User: The target is UPF0235 protein EKK62_07120 from Actinomycetota: MSLTLAVHVRPGGRRDAIDGTFDGALAVRVSAPPVDGRANEAVRRLLADAFGVARSAVTIVGGHGARRKRVEIDGDEAGLRARLAELADPAG

The starting nanobody is: QVQLQESGGGLVQPGGSLRLSCIASGRTSSIYLVGWFRQVPGKERTFVSGITLDDGITYYVNSVKGRFTISRDRAKNTVYLQMNSLKPEDTAVYYCAALDDETDKRYWGQGTQVTVSS

Modelled complex:
Amino acid sequence: MSLTLAVHVRPGGRRDAIDGTFDGALAVRVSAPPVDGRANEAVRRLLADAFGVARSAVTIVGGHGARRKRVEIDGDEAGLRARLAELADPAG
Amino acid sequence: QVQLQESGGGLVQPGGSLRLSCIASGRTSSIYLVGWFRQVPGKERTFVSGITLDDGITYYVNSVKGRFTISRDRAKNTVYLQMNSLKPEDTAVYYCAALDDETDKRYWGQGTQVTVSS
């Protein structure tokens, strides 16, 4: 079972972070350059930590070289979707 | 289709300076980053520096920080790499690259040789 989501990657300052939404995608900020797979690995790490899953459960399935990426997260889909809703709308 | 034209390479002594230019033409509306890679014979191209075209965020590998400066001229679709305090280990063919948001493609120029030698 898995959750598929869109992620929009923004250049970051000092820290990698999830930063709400952009154009229907979860906005993530990474400081790594978008070359040599480094930004993609930063995205996988950030999402794994945020969703409470192993990094191996997070796969970029599209948009490897683009800022808008499609990501698949293996796990309990209902729990993952609830967590996504929290991350997309950080109340207060 | 995007075409990239590099210029500014050459032979320089250690401690010297060069300024590389990369002019982009064609369908550039979905290009979000332009940058420089370099390649030593027998090795893969490695990232040197890049700049995002919408908000001007710059990236540098550690070995060039403080020595190289990337900048852009939006009106001319041109990105510059000012290379100061050049060292022999900076010797390589330098390639301009453009990263495309829509096609997931990376476009390359022809390369310009930089040689740092006494």
């Amino acid at each position: 079972m898995s959750l598929t989501l869109a992620v929009h990657v923004r250049p970051g300052g000092r820290r990698d972070a999830i930063d709400g939404t952009f154009d229907g995608a979860l906005a993530v900020r990474v400081s790594a350059p978008p070359v040599d797979g480094r930004a993609n690995e930063a995205v996988r790490r950030l999402l794994a930590d945020a969703f409470g899953v192993a990094r191996s459960a997070v796969t970029i399935v599209g948009g490897h070289g683009a800022r808008r990426k499609r990501v698949e997260i293996d796990g309990d889909e209902a729990g993952l979707r609830a967590r996504l809703a929290e991350l997309a709308d950080p109340a207060g | 289709q995007v075409q990239l034209q590099e210029s500014g390479g050459g032979l320089v002594q250690p401690g010297g300076s060069l300024r590389l230019s990369c002019i982009a033409s064609g369908r550039t509306s979905s290009i979000y980053l332009v940058g420089w890679f370099r390649q030593v014979p027998g090795k893969e191209r490695t990232f040197v520096s890049g700049i995002t075209l919408d908000d001007g965020i710059t990236y540098y590998v550690n070995s060039v920080k403080g020595r190289f400066t990337i900048s852009r001229d939006r009106a001319k679709n041109t990105v510059y790499l000012q290379m100061n305090s050049l060292k022999p280990e900076d010797t390589a063919v330098y390639y301009c690259a453009a990263l495309d948001d829509e096609t997931d493609k990376r476009y390359w120029g022809q390369g310009t040789q930089v040689t740092v030698s006494s």

Reply: All structures and outcomes here are computed predictions, not measurements.

User: Numbering each chain sequentially, what does Y59L+L99Y do in the binder's CDR2 and CDR3?

Reply: The starting design has no reliable pose, so neither residue has assignable contacts. Predicted binding is reduced. The mutant cannot be placed confidently either, leaving the loss unexplained.

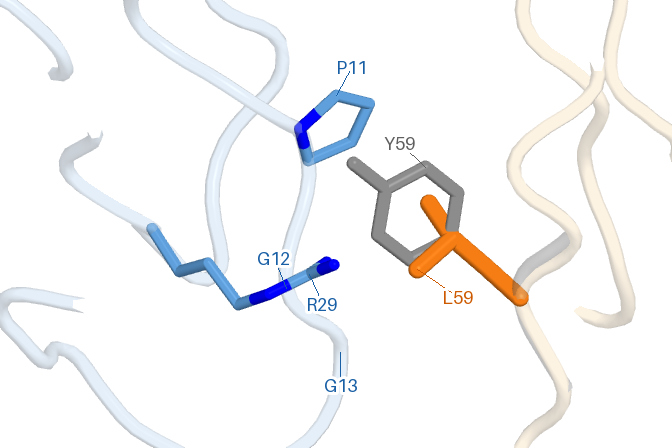
Y59L near target P11, G12, G13 and R29, with the old binder laid onto the new pose (old side chain gray, new orange, target blue). In every panel, a dashed line is a polar contact in that particular model; the text follows the consensus of the predictions, so the two can differ.

User: And L33F, in CDR1?

Reply: L33 likewise has no defined partners. The mutation brings a large predicted gain, making this mutant the template for further changes. A pose emerges with F33 against target P34 and V35, probably because its ring suits that nonpolar patch.

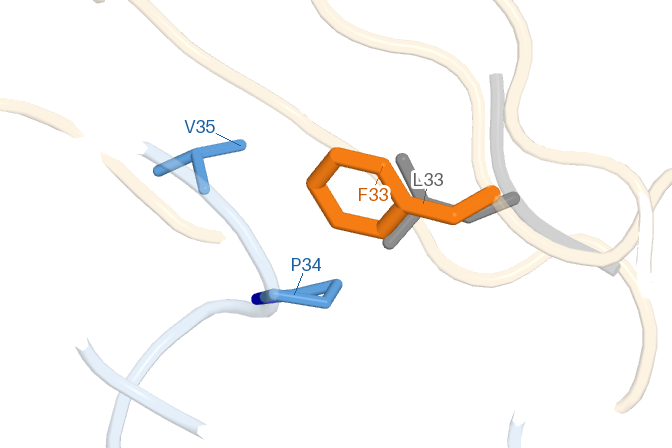
L33F beside target P34 and V35.

User: What about I57L+D104N?

Reply: I57 in CDR2 grazes target P11 and G12, while D104 in CDR3 hydrogen-bonds to the target backbone from G63 to A66. Predicted binding is greatly reduced. L57 rests on target G12, but N104 bonds only to G65 and A66. That loop may prefer a carboxylate, though neither mutation is isolated.

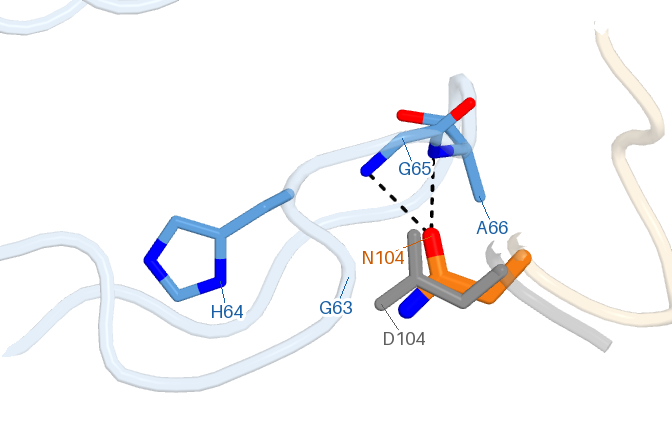
D104N beside target G63 through A66.

User: Y32D+F33L, both in CDR1?

Reply: Y32 lies along target G65, A66 and R67, bonding to the G65 backbone; F33 covers P34 and V35. The predicted loss is large. No dependable pose remains, plausibly because both rings are gone.

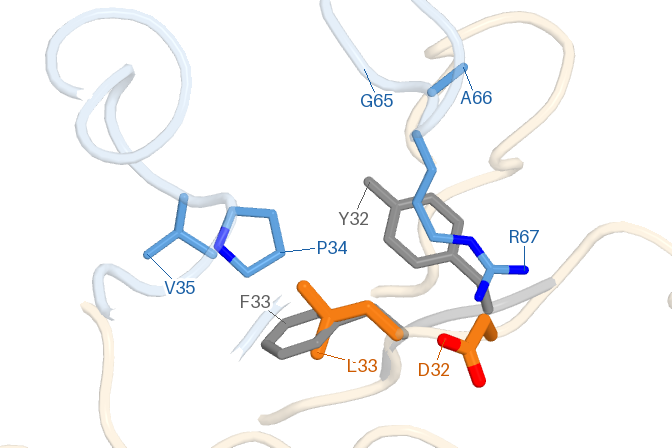
Y32D+F33L laid onto the template's pose, near target P34, V35 and G65 through R67.

User: How does Y32R+R106N fare?

Reply: Y32 lines the target's G65 loop, and R106 in CDR3 only brushes target P34, V35 and D36. Predicted binding falls sharply. The placement becomes uncertain, perhaps through losing the ring at 32, though R106N may contribute.

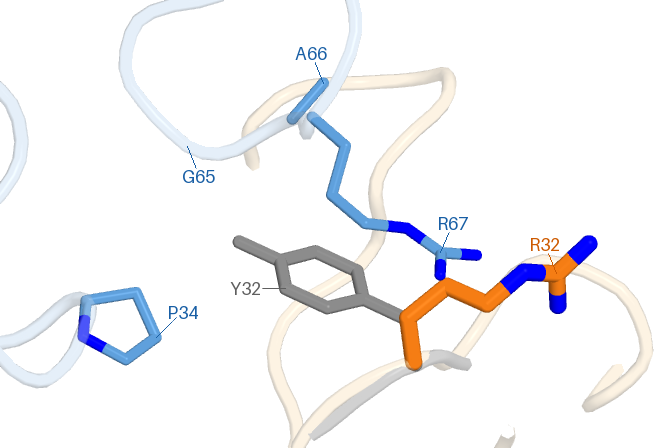
Y32R laid onto the template's pose, near target P34 and G65 through R67.

User: And F33E+R106Y?

Reply: F33 sits on target P34 and V35, which R106 skims. This is a large predicted loss. The pose is unresolved; a charge at 33 would probably suit that nonpolar patch poorly, but the two effects cannot be separated.

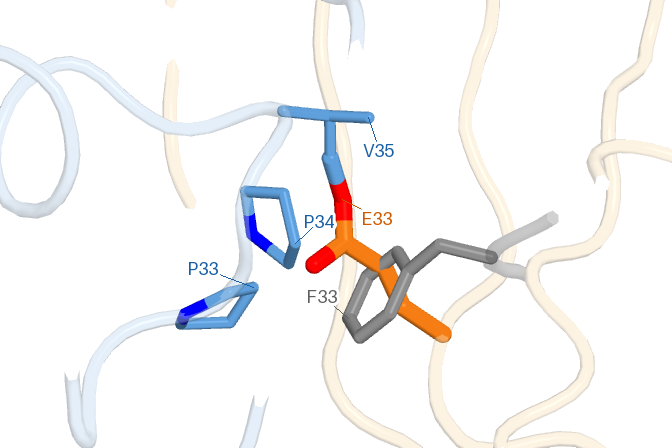
F33E near target P33, P34 and V35.

User: What happens with Y32W+I57W?

Reply: Y32 contacts target G65 through R67, and I57 hardly reaches P11 and G12. Predicted binding is improved, and this becomes the template. W32 keeps the bond to target G65 and spans P11, P34 and R67, while W57 lies on G12 and G13. Binder D104 stops packing against target G65. The broader rings may cover more surface, though either could supply the gain.

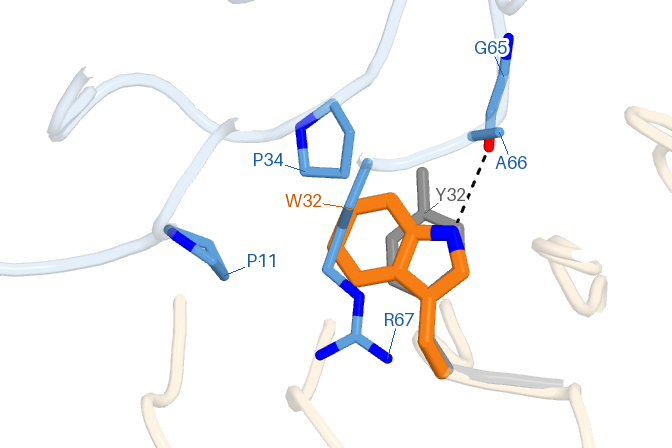
Y32W among target P11, P34 and G65 through R67.

User: Y59V+D104H?

Reply: Y59 bonds to the target's G12 backbone and rests on A32 and P33; D104 holds the G63 to A66 backbone. A large predicted loss follows. Neither replacement keeps those bonds: V59 touches only target P33, and H104 only A66. Binder W32 also loses its hydrogen bond and other contacts shift, suggesting disruption across the site.

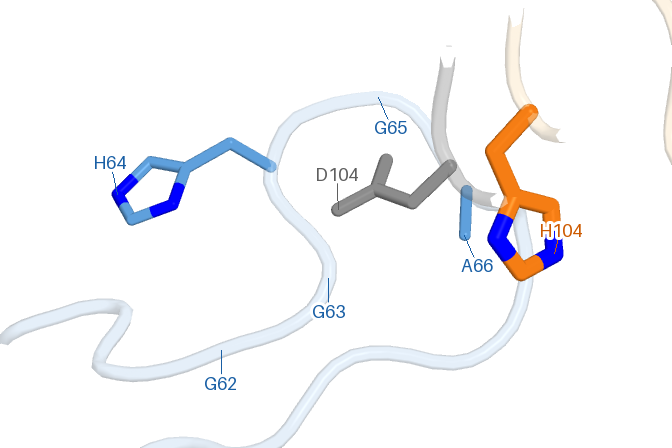
D104H beside target G62 through A66.

User: What does W32Q do alone?

Reply: W32 bridges target P11, P34 and R67 and bonds to G65. Predicted binding is much reduced. No convincing pose survives, suggesting that glutamine's hydrogen bonding cannot replace a broad aromatic face.

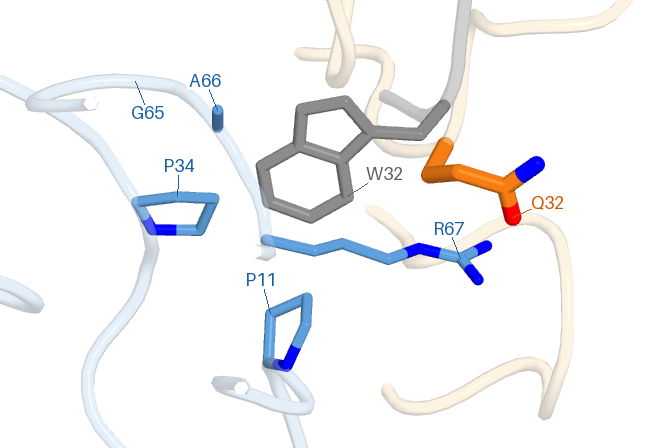
W32Q near target P11, P34 and G65 through R67.

User: And Y59M?

Reply: Y59 contacts target A32 and P33 and bonds to G12. The mutation causes a large predicted loss. M59 reaches target P33 and P34 without the backbone bond, and binder F33 and W57 lose target V35 and G13 respectively. A flexible nonpolar chain seems insufficient here.

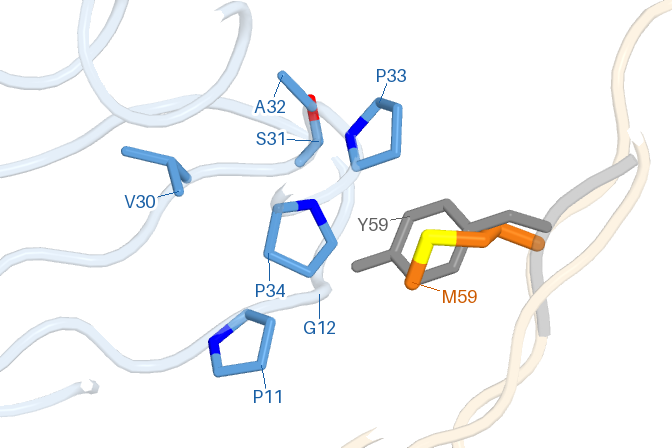
Y59M near target P11, G12 and V30 through P34.

User: How about W32F+L99F?

Reply: W32 touches target P11, P34, G65 and R67; L99 leans on P34. Predicted binding is reduced. F32 gives up target P11 and the G65 bond, and binder D104 loses its bonds to G63 and H64. These losses apparently outweigh new contacts, including F99 on target V35 and a salt bridge from binder D54 to target R29.

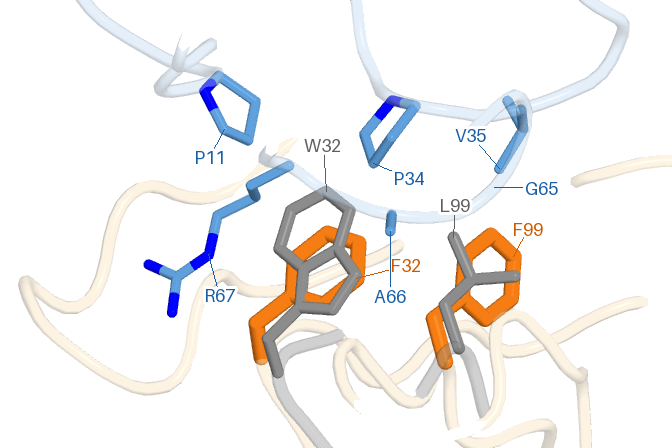
W32F+L99F among target P11, P34, V35 and G65 through R67.

User: F33R+D54S?

Reply: F33 covers target P34 and V35, while D54 in CDR2 forms a salt bridge with target R67. Predicted binding drops steeply. The mutant has no trustworthy placement, which could reflect the missing ring, the missing charge pair or both.

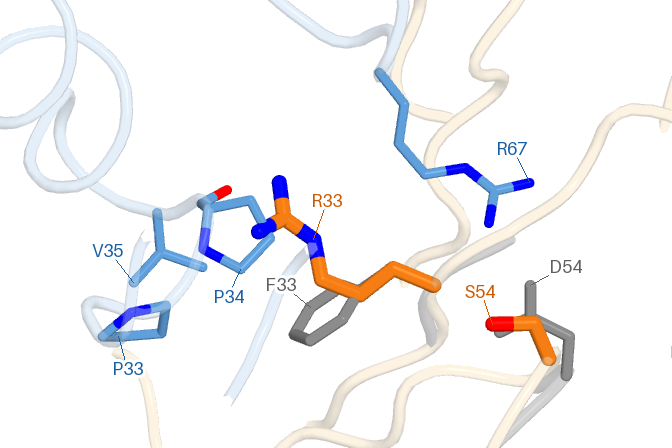
F33R+D54S laid onto the template's pose, near target P33 through V35 and R67.

User: What about D54G+D101G?

Reply: Both aspartates pair with target R67, and D101, in CDR3, also bonds to its backbone. The result is a large predicted loss. G54 makes no lasting contact, G101 merely grazes target A66 and R67, and binder D104 loses some backbone bonds. The arginine probably needs at least one acidic partner, and glycines may also loosen the loops.

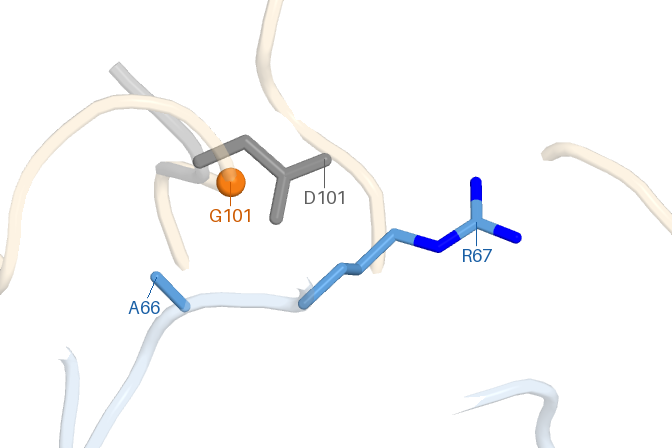
D101G beside target A66 and R67.

User: And R106L?

Reply: R106 lightly touches target P34 and V35. Predicted binding is essentially unchanged, so the template keeps arginine. L106 has no steady partner, suggesting this side chain matters little.

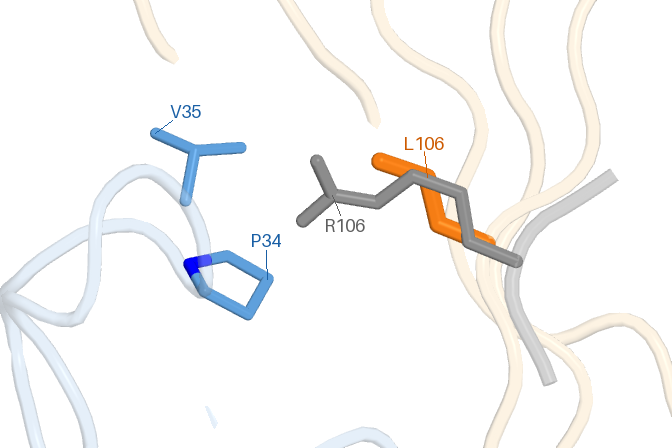
R106L near target P34 and V35.

User: What does L99E do?

Reply: L99 rests against target P34. There is a predicted loss. E99 only skims target P34 and G65, probably because a carboxylate is a poor substitute for leucine against proline.

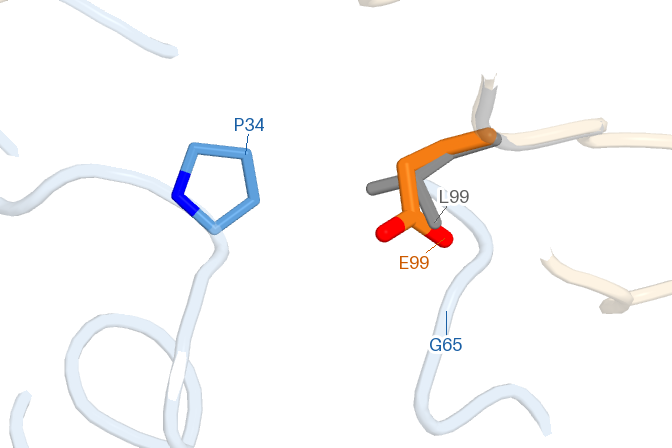
L99E near target P34 and G65.

User: W32Y+W57T?

Reply: W32 spans target P11, P34 and R67, and W57 covers G12 and G13. Predicted binding is strongly reduced. Y32 returns to target G65 through R67, T57 touches only P11, and binder Y59 loses its bond to target G12. The smaller pair seems less able to connect the target's loops.

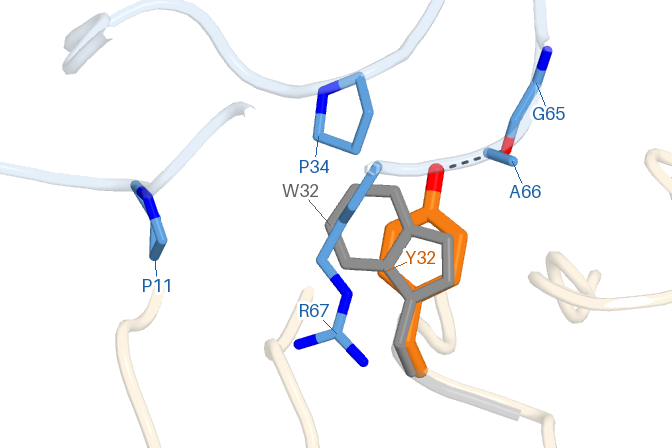
W32Y among target P11, P34 and G65 through R67.

User: And Y59W?

Reply: Y59 bonds to target G12 and lies on A32 and P33. This mutant gives a predicted gain and becomes the template. W59 keeps that packing, adds target P11 and P34, and bonds to the S31 backbone instead. Like tyrosine, and unlike valine or methionine, it combines a ring with a hydrogen-bond donor, and its larger face likely explains the gain.

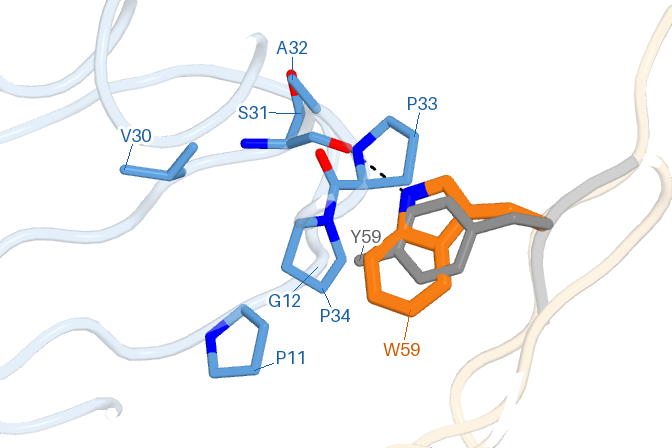
Y59W near target P11, G12 and V30 through P34.

User: Which design is best overall?

Reply: The one carrying Y32W+L33F+I57W+Y59W, with a confidently modelled interface and a large predicted gain over the start: QVQLQESGGGLVQPGGSLRLSCIASGRTSSIWFVGWFRQVPGKERTFVSGITLDDGWTWYVNSVKGRFTISRDRAKNTVYLQMNSLKPEDTAVYYCAALDDETDKRYWGQGTQVTVSS

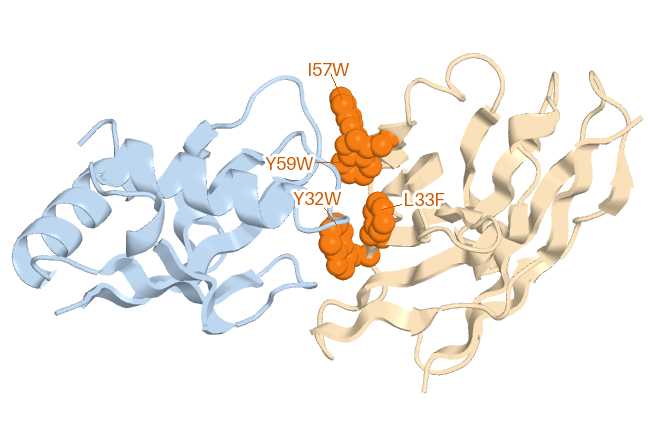
The final complex, with the target pale blue, the binder pale orange and side chains that differ from the start as orange spheres.

User: What does this target want from a binder?

Reply: The predictions favor aromatic faces against its proline- and glycine-rich loops. Binder F33 covers target P34 and V35, helped by nonpolar L99 and framework F37 and F47. Tryptophan at binder 32 and 59 combines broad packing with a backbone hydrogen bond. W57 covers target G12 and G13, although its benefit is only seen together with W32.

They also favor keeping the binder's acidic residues: D54 and D101 at target R67, and D104 along the G63 to A66 backbone, though that evidence comes from paired mutations. Binder position 106 appears to tolerate leucine. They argue against nonaromatic residues at binder 32, 33 and 59, charges at 33 or 99 facing target P34, and removing those aspartates.